# Substitutions in an antibody Fv against a DUF2533 protein

The target was a DUF2533 domain-containing protein from Bacillales, possibly a single domain of it: MRILPTVYKAKSEIARLEKYVFLAESYGEQTLEKQIIKHYAYIGSISKTVAHLNEKRANEGLAPIELSYAKEVIQSKPADALHRMVRTRYRQKMRHLQY

The starting binder was an antibody Fv: VH: EVKLEESGGGLVQPGGSMKLSCAASGFTIEYEGIDWVRQSPEKGLEWVAEIQSKGYNFAIHYAESVKGRFTVSRDDSKSSVYLQMNSLRAEDTGIYYCSGGRSAYWGQGTLVTVSA VL: QVVLTQSPGIMSASPGEKVTITCSASSSVSSMYWFQQKPGTSPKLWIYSTSNLVSGVPARFRGSGSGTSYSLTISRMEAEDAATYYCQQTTYYPKTFGGGTKLEIK

Here is the predicted structure of the unmutated complex.
């Protein structure tokens, strides 16, 4: 369990998380790039995101996505606010895995 | 293009039944909670029902005025949500919208008229 | 059930005027949503979680408030802002809307 923040810090984090949830839930999936971004926001693991999308793509007769392509999409120049947020999360995860 | 489209409205007598559909295109509804909202000149906007996504255990809630008479359901493989309306009353008359993405997307609505 | 009372019910504003629409809740809620609706169209989400503008909403719009008192403000009225505005709370079931404020341009 995390250390309980001060009340104003907690309100700030709630506001930030509410915006994140709204952006994810209102995010479209019109392109493969947007699909990767949205599903990564929900799943939190790029490899599991690729596996999930590839199950759907196989059912539709589409070629599978490679893991390297999904990583490239997430790290590319952000096209929108949700993309920027998940890219930041990805970079934070990579810093914690250094070692 | 993200799109929601309602269908199934029409004229029905009091006590009758009707089933509305909400079809999504441009995204799958796998992560979406979907609300039904109706609008009439007398009551304005009135929330009717909600069915949440799998991530929220498909939780369902109803407005008190429709509990026991209306049933909401979803079929994620067809990107569709349904509203079964039974024991219809004159006060159920209105334009019925579905909305998703935390109300970021609304359909154009389908008119339901309950009249003797 | 949480009752939302919007004030005023109808108002007019000249171009450039500041507009404030209020929404009073019968009990405390955690946030407020705002919708814009023009005749013959579906409602459009305008402001989410009290103060966040939906993408594409002009920066002249502002949402604020807490507890039982919330407002939508337009810093300088423009003709395209003429519409009916609704507040909504989603803190408690049933979700409820305000009665609407019809905003007209002079």
């Amino acid at each position: 369990m995390r250390i309980l923040p001060t009340v104003y810090k907690a309100k700030s984090e709630i506001a930030r998380l509410e915006k994140y949830v709204f952006l994810a839930e209102s995010y479209g999936e019109q392109t493969l790039e947007k699909q990767i971004i949205k599903h990564y926001a929900y799943i939190g693991s790029i490899s599991k995101t690729v596996a999930h999308l590839n199950e759907k793509r196989a059912n539709e007769g589409l070629a599978p996505i490679e893991l390297s392509y999904a990583k490239e999409v997430i790290q590319s120049k952000p096209a929108d606010a949700l993309h920027r947020m998940v890219r930041t999360r990805y970079r934070q995860k990579m810093r914690h895995l250094q070692y | 293009e993200v799109k929601l489209e309602e269908s199934g409205g029409g004229l029905v007598q009091p006590g009758g039944s009707m089933k509305l559909s909400c079809a999504a295109s441009g995204f799958t509804i796998e992560y979406e909670g979907i609300d039904w909202v109706r609008q009439s000149p007398e009551k304005g906007l009135e929330w009717v029902a909600e069915i949440q996504s799998k991530g929220y255990n498909f939780a369902i809630h109803y407005a008190e005025s429709v509990k026991g008479r209306f049933t909401v359901s979803r079929d994620d493989s067809k990107s569709s949500v349904y509203l079964q309306m039974n024991s219809l009353r004159a006060e159920d008359t209105g334009i019925y919208y579905c909305s998703g993405g935390r109300s970021a997307y609304w359909g154009q609505g389908t008119l339901v008229t309950v009249s003797a | 059930q949480v009752v939302l009372t919007q004030s005023p019910g109808i108002m007019s504003a000249s171009p450039g005027e500041k507009v404030t629409i209020t929404c009073s809740a019968s009990s405390s809620v955690s946030s407020m949503y705002w919708f814009q609706q023009k005749p013959g169209t579906s409602p459009k989400l305008w402001i989410y979680s009290t103060s966040n503008l939906v993408s594409g909403v002009p920066a002249r719009f502002r949402g604020s408030g807490s507890g039982t008192s919330y407002s939508l403000t337009i810093s300088r009225m423009e003709a395209e802002d003429a519409a009916t505005y609704y507040c909504q709370q989603t803190t408690y079931y049933p979700k409820t809307f305000g009665g609407g404020t019809k905003l007209e341009i002079k």

Binder residues are marked VH or VL and numbered sequentially along each chain, not by an antibody scheme; all other residues are the target's. Every structure here was computed, and every binding outcome was a prediction from those models, not a measurement.

The site was mostly helical. On one side, VL Leu45 and VL Tyr48 lay against target Phe22, while CDR-H3 reached Phe22, Glu25 and Ser26. On the other, CDR-H1 met Lys38, His39, Tyr42, His52, Lys56 and the loop residue Glu29. Each variant was compared with the baseline, the best design so far, and its substitutions were carried forward only if it came out ahead.

## VH Gly101 to Tyr

By the model's reckoning, the VH Gly101 to Tyr variant was a far weaker binder than the baseline. This CDR-H3 glycine had only grazed target Phe22, Glu25 and Ser26, and the variant could not be placed reliably. Glycine needs little room and tolerates unusual backbone angles, so tyrosine may have crowded the interface or distorted the loop.

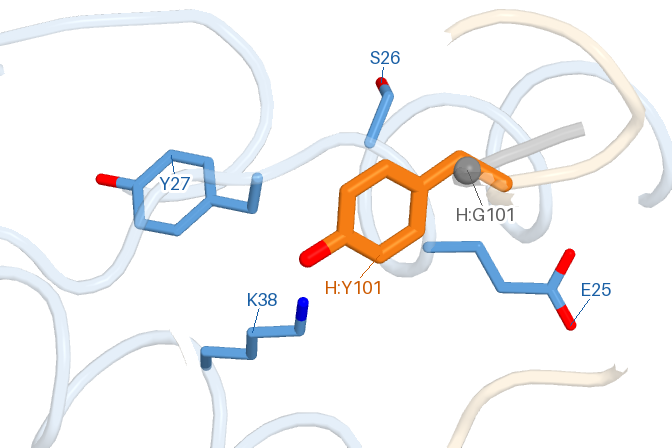
VH Gly101 to Tyr near target Glu25, Ser26, Tyr27 and Lys38, with the old residue gray, the new one orange and the target's residues blue. In every panel, a dashed line is a polar contact in that particular model; the text counts only contacts that most of the models share.

## VH Glu30 to Ser and VL Ser49 to Asn

Applied to the baseline, VH Glu30 to Ser with VL Ser49 to Asn disfavored predicted binding. VH Glu30, in CDR-H1, had hydrogen-bonded to target His52 and formed a salt bridge with Lys56, which a short, neutral serine could not reproduce. VL Ser49 had merely brushed Glu18. The new pose was uncertain, and neither substitution could be singled out.

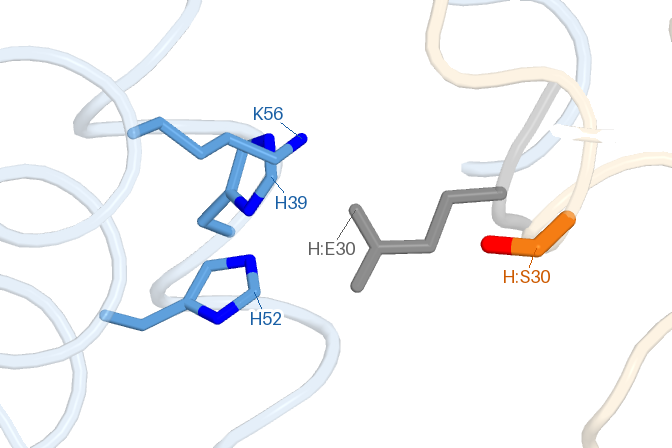
VH Glu30 to Ser, with target His39, His52 and Lys56.

## VH Thr28 to Asn and VH Tyr56 to Asp

Predicted affinity after VH Thr28 to Asn and VH Tyr56 to Asp was greatly reduced. VH Thr28 had lightly touched target Glu29 and Lys56, and VH Tyr56, in CDR-H2, had skimmed Glu25. An aspartate near that glutamate might have been repelled, but no dependable pose emerged to show it.

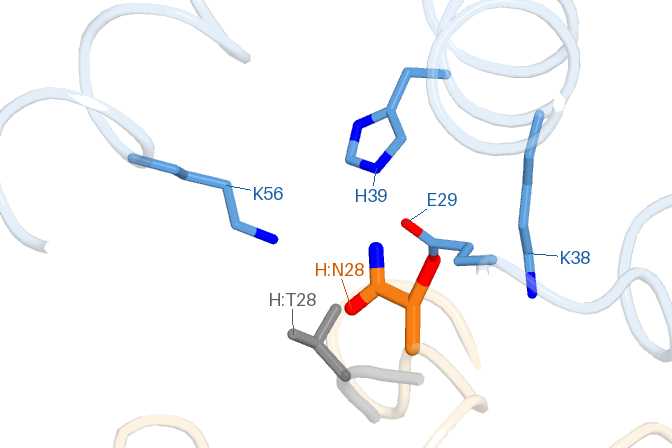
VH Thr28 to Asn, with target Glu29, Lys38, His39 and Lys56.

## VH Gly26 to Val and VL Asn52 to Glu

As a result of VH Gly26 to Val and VL Asn52 to Glu, modeled affinity was neither appreciably gained nor lost. VH Val26 grazed only target Gln30, where glycine had also grazed Glu29. In CDR-L2, VL Glu52 turned a faint contact with Lys19 into a salt bridge. Exposed charge pairs compete with water, which may explain why the baseline stood.

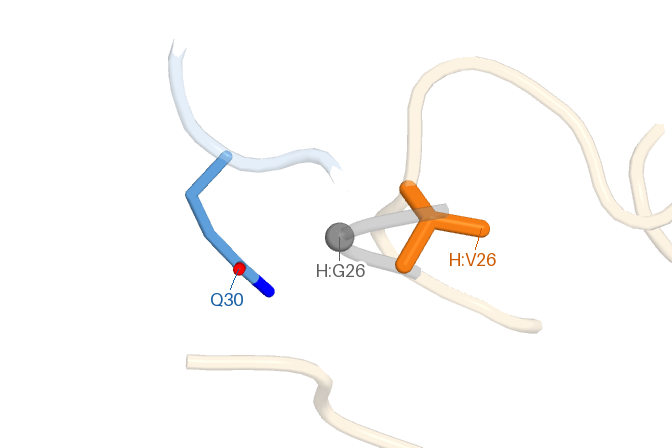
VH Gly26 to Val beside target Gln30.

## VH Glu30 to Lys, VH Tyr31 to Trp, VH Tyr56 to Leu and VH Tyr105 to Phe

Together, VH Glu30 to Lys, VH Tyr31 to Trp, VH Tyr56 to Leu and VH Tyr105 to Phe decreased predicted affinity. The first reversed the charge facing target Lys56. The second enlarged a ring that had packed against His39 and Tyr42 and hydrogen-bonded to His39. The last removed a hydroxyl from a residue hydrogen-bonded to the Ser26 backbone. With the pose unresolved, the cause remained open.

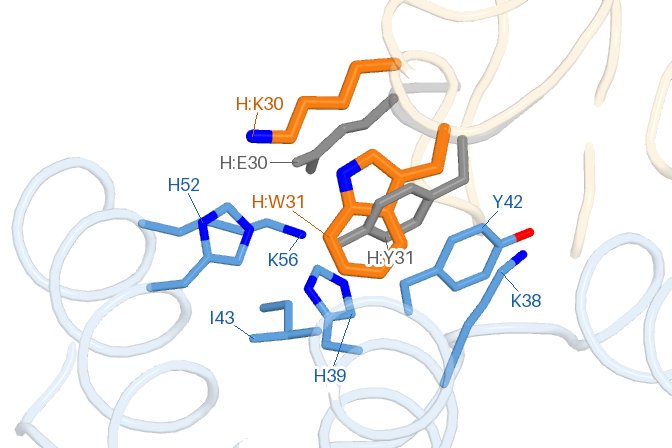
VH Tyr31 to Trp and VH Glu30 to Lys, with target Lys38, His39, Tyr42, His52 and Lys56.

## VH Tyr56 to Trp and VH Gly101 to Leu

The model rated VH Tyr56 to Trp with VH Gly101 to Leu a much weaker binder than the baseline. Both added bulk near target Glu25, and no trustworthy placement was found. The result fitted a shortage of room at VH 101, although the tryptophan could also have contributed.

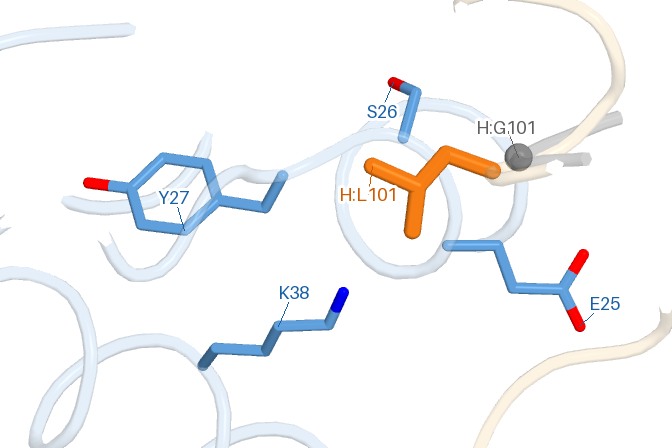
VH Gly101 to Leu, with target Glu25, Ser26, Tyr27 and Lys38.

## VH Tyr56 to Phe and VL Tyr48 to Thr

Applied to the baseline, VH Tyr56 to Phe with VL Tyr48 to Thr strongly disfavored computed binding. The framework residue VL Tyr48 had rested against target Lys19 and Phe22. An aromatic ring suits both a lysine's hydrocarbon stem and another ring, whereas threonine offers little surface. That loss was a plausible cause, but the pose was doubtful and VH 56 had lost its hydroxyl too.

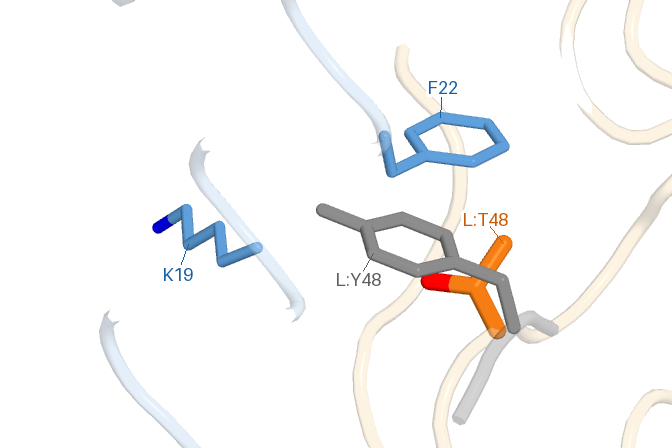
VL Tyr48 to Thr near target Lys19 and Phe22, with the variant laid onto the earlier design's pose.

## VH Gly101 to Asn and VH Tyr105 to Thr

Expected affinity after VH Gly101 to Asn and VH Tyr105 to Thr was sharply reduced, and the model settled on no clear arrangement. Even a modest polar side chain may have been too much at VH 101. The threonine, however, also removed the CDR-H3 ring that had covered target Ser26.

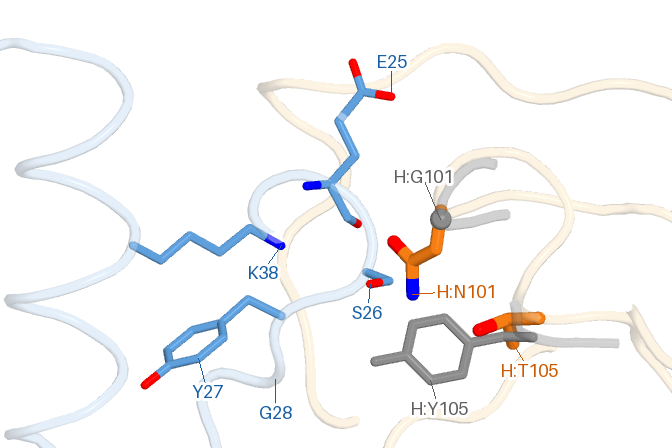
VH Gly101 to Asn and VH Tyr105 to Thr, with target Glu25, Ser26, Tyr27 and Lys38.

## VH Phe27 to Lys, VH Thr28 to Tyr, VH Glu30 to Ser and VL Tyr48 to Met

As a result of VH Phe27 to Lys, VH Thr28 to Tyr, VH Glu30 to Ser and VL Tyr48 to Met, much predicted affinity was lost. These substitutions removed the rings lying against target Glu29 and Phe22 and the charge paired with Lys56. Several supports may have weakened at once, though the variant's position was too uncertain to tell.

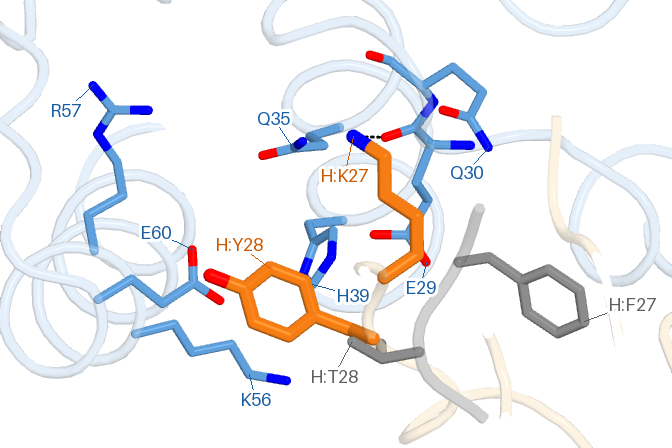
VH Thr28 to Tyr and VH Phe27 to Lys, with target Glu29, Gln30, His39 and Lys56.

## VH Thr28 to Ser, VH Gly33 to Ile, VL Val54 to Ala and VL Thr90 to His

Within the binder, VH Thr28 to Ser, VH Gly33 to Ile, VL Val54 to Ala and VL Thr90 to His decreased modeled affinity. VH Thr28 and VL Val54 had made only glancing contacts, the latter with target Phe22, and the other two made no lasting ones. The old contacts did not explain the loss, and the new ones could not be established.

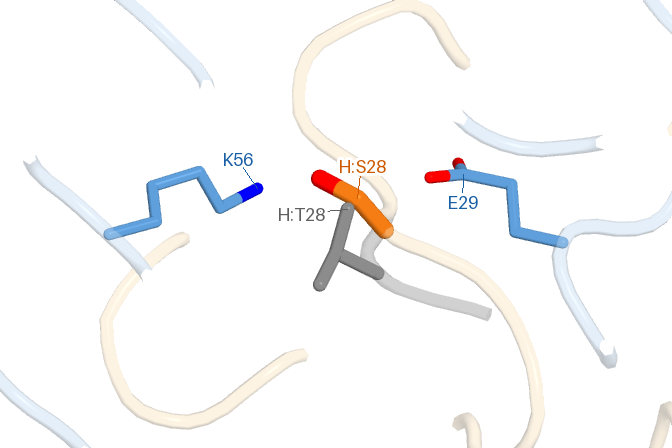
VH Thr28 to Ser, with target Glu29 and Lys56.

## VH Thr28 to Asn and VH Gly33 to Glu

By the model's reckoning, VH Thr28 to Asn with VH Gly33 to Glu made a weaker binder than the baseline, again without a convincing pose. VH Gly33 had no regular partner on the target, so any harm from replacing it may have come through the shape of CDR-H1.

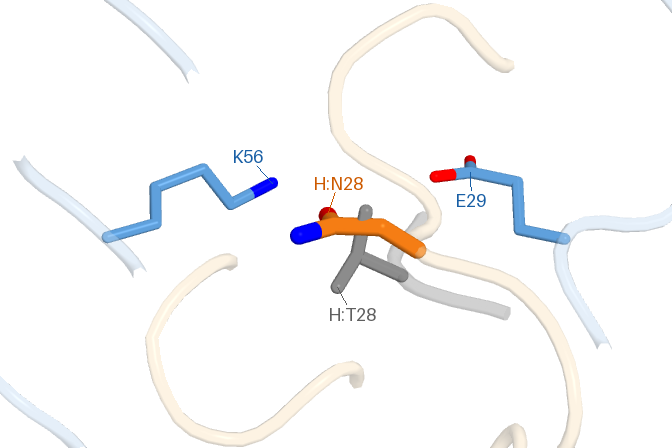
VH Thr28 to Asn, with target Glu29 and Lys56.

## VH Tyr105 to Trp and VL Ser30 to Arg

Applied to the baseline, VH Tyr105 to Trp with VL Ser30 to Arg favored predicted binding. The tryptophan gave up the hydrogen bond to the target Ser26 backbone but spread across both Ser26 and Tyr27. In CDR-L1, VL Arg30 just reached Glu18, where serine had made no steady contact. Broader packing, complementary charge or both may have helped.

This variant became the baseline. In its model, VH Thr28 hydrogen-bonded to Glu29 and His39, while VH Glu30 only skimmed His52 and Lys56.

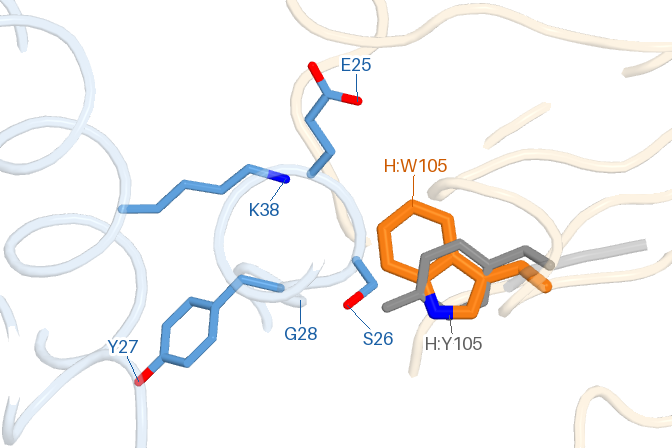
VH Tyr105 to Trp, with target Glu25, Ser26, Tyr27 and Lys38.

## VH Glu30 to Tyr and VH Tyr31 to Met

Predicted affinity after VH Glu30 to Tyr and VH Tyr31 to Met was about unchanged. VH Tyr30 brushed target His52, and VH Met31 kept the packing against His39 and Tyr42 without the hydrogen bond. VH Thr28 also lost its bond to His39, while VH Glu32 gained one to Tyr42. These changes apparently balanced, and the baseline stayed.

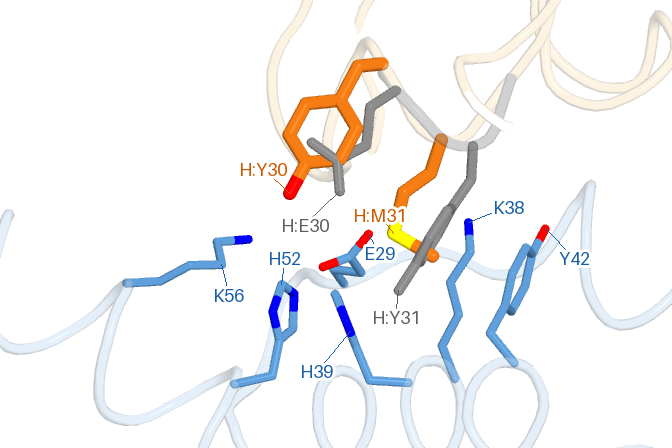
VH Tyr31 to Met and VH Glu30 to Tyr, with target Lys38, His39, Tyr42, His52 and Lys56.

## VH Glu30 to Tyr

As a result of VH Glu30 to Tyr alone, computed affinity was lost. The new ring found no steady partner, and VH Thr28 let go of target His39, although VH Tyr31 gained a hydrogen bond to His52. Comparison with the preceding variant suggested that VH Met31 had offset this cost, perhaps because a flexible neighbor accommodates a ring more easily.

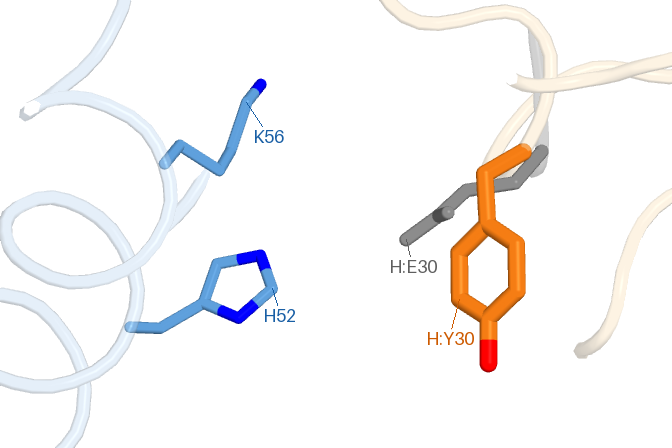
VH Glu30 to Tyr, with target His52 and Lys56.

## VH Glu30 to Tyr and VL Tyr93 to Leu

Combining VH Glu30 to Tyr with VL Tyr93 to Leu decreased predicted affinity. Neither new residue held on to the target, nor had VL Tyr93 in CDR-L3. VH Thr28 and VH Tyr31 lost their hydrogen bonds to His39, while VH Glu32 gained one to Tyr42. The leucine evidently did not rescue VH Tyr30.

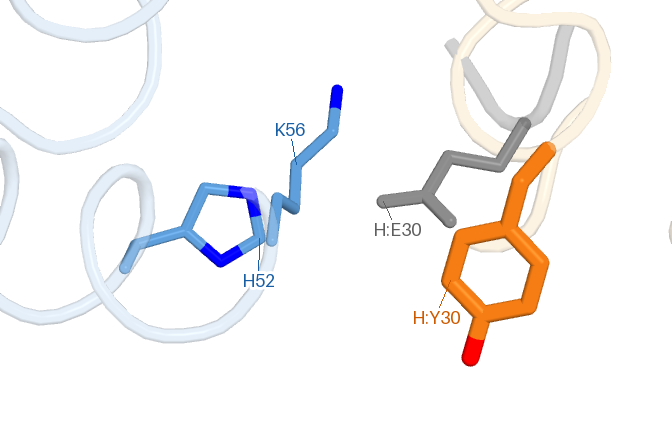
VH Glu30 to Tyr near target His52 and Lys56.

## VH Thr28 to Asn

By the model's reckoning, the VH Thr28 to Asn variant was about as good a binder as the baseline, which was retained. Hydrogen bonds to target Glu29 and His39 gave way to light contact with Glu29 and Lys56, but VH Glu30 regained its Lys56 salt bridge, perhaps in compensation. This pointed toward VH Asp56 and VH Glu33 as causes of the earlier losses with VH Asn28, although the baseline had since changed.

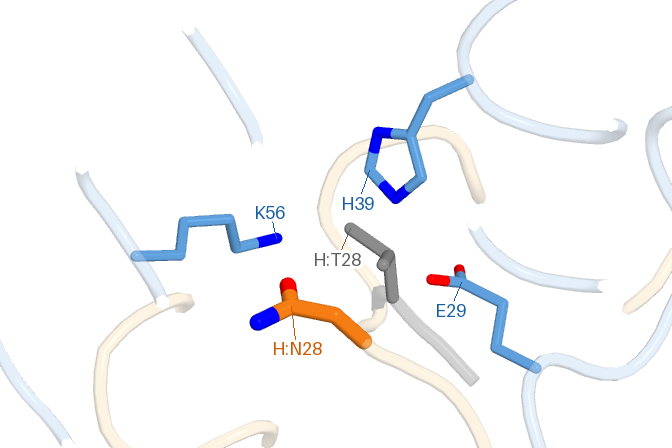
VH Thr28 to Asn, with target Glu29, His39 and Lys56.

## VH Glu30 to Tyr, VH Tyr31 to Met, VH Gly55 to Phe and VH Arg102 to Ser

Applied to the baseline, VH Glu30 to Tyr, VH Tyr31 to Met, VH Gly55 to Phe and VH Arg102 to Ser favored modeled binding, and all were carried forward. VH Tyr30 now packed against target His52 and hydrogen-bonded to it, while VH Met31 covered His39 and Tyr42. In CDR-H2, VH Phe55 added a ring against Tyr42, where glycine had offered nothing. VH Ser102 stayed against Phe22 and exchanged arginine's salt bridge to Glu25 for a hydrogen bond. Again, VH Glu32 gained a bond to Tyr42 and VH Thr28 lost one to His39.

Because the first two substitutions had been neutral as a pair, the gain probably required VH Phe55, VH Ser102 or both.

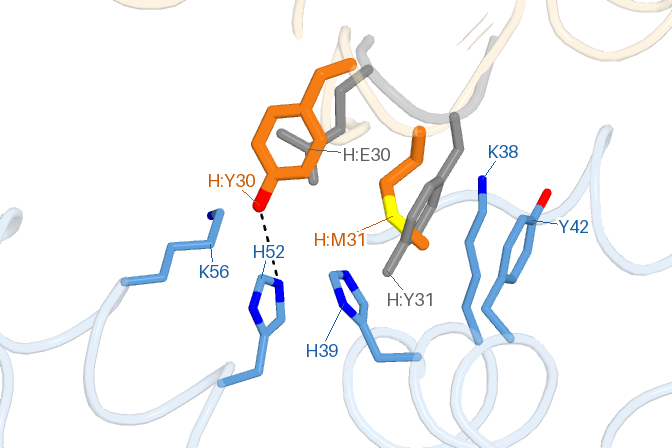
VH Tyr31 to Met and VH Glu30 to Tyr, with target Lys38, His39, Tyr42, His52 and Lys56.

## VH Gly26 to Glu

Predicted affinity after VH Gly26 to Glu was improved, and the substitution was kept. Its own contacts did not explain this: glycine's backbone hydrogen bond to target Glu29 disappeared, and the glutamate only grazed Gln30. Elsewhere, VH Thr28 released Glu29, VH Met31 gained packing against Lys38, and VH Tyr30 traded packing on His52 for packing on Lys56 and a hydrogen bond to His39. CDR-H1 may have settled into a better position.

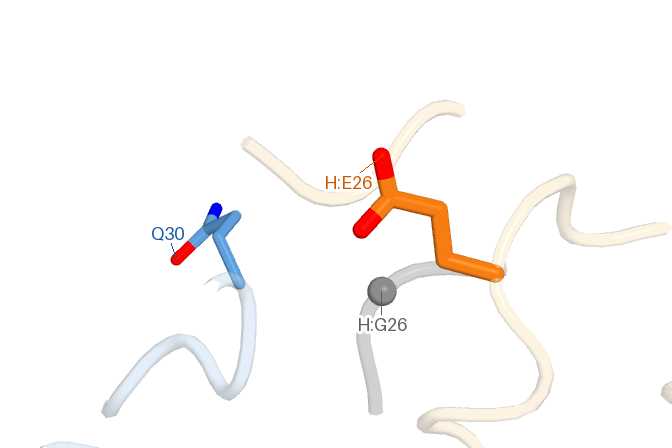
VH Gly26 to Glu beside target Gln30.

## The final design

The best design overall was: VH: EVKLEESGGGLVQPGGSMKLSCAASEFTIYMEGIDWVRQSPEKGLEWVAEIQSKFYNFAIHYAESVKGRFTVSRDDSKSSVYLQMNSLRAEDTGIYYCSGGSSAWWGQGTLVTVSA VL: QVVLTQSPGIMSASPGEKVTITCSASSSVRSMYWFQQKPGTSPKLWIYSTSNLVSGVPARFRGSGSGTSYSLTISRMEAEDAATYYCQQTTYYPKTFGGGTKLEIK

It carried VH Glu26, VH Tyr30, VH Met31, VH Phe55, VH Ser102, VH Trp105 and VL Arg30. Its predicted binding was far better than the starting design's, with moderate confidence in the interface.

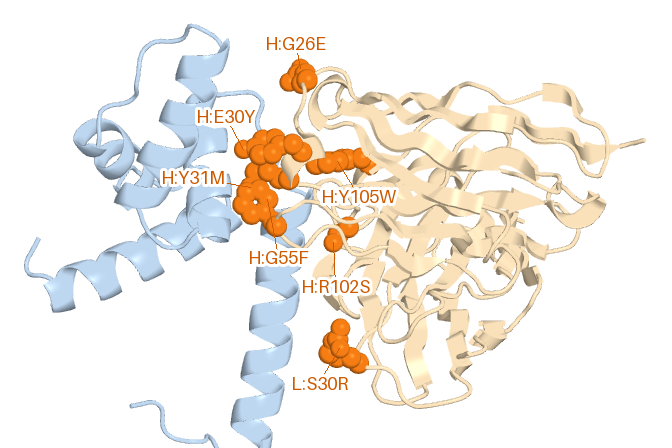
The whole final complex, with the target pale blue, the binder pale orange and side chains that differ from the start as orange spheres.

## What the predictions favored

Around target His39 and Tyr42, the predictions favored nonpolar packing edged with hydrogen bonds. Flexible VH Met31 covered both residues and Lys38, while aromatic VH Phe55 and VH Tyr56 flanked Tyr42. VH Tyr30 bonded to His39 and His52, but was disfavored without the accompanying substitutions.

Around Phe22, the preferred design kept hydrophobic VL Leu45 and aromatic VL Tyr48, with a broad ring at VH 105 over Ser26. The hydroxyl-bearing VH Ser102 and VH Tyr56 met Glu25. Complementary charges paired VH Glu32 with Lys38 and VL Arg30 with Glu18, though VH Glu32 also sat near the like-charged Glu29. Glutamate was favored at VH 26, apparently indirectly.

The clearest thing to avoid was replacing VH Gly101. Variants that altered VH Gly33, VH Tyr56 or VL Tyr48 also fared worse, but always alongside other substitutions. Finally, a new salt bridge did not guarantee a predicted gain, and losing a hydrogen bond did not rule one out.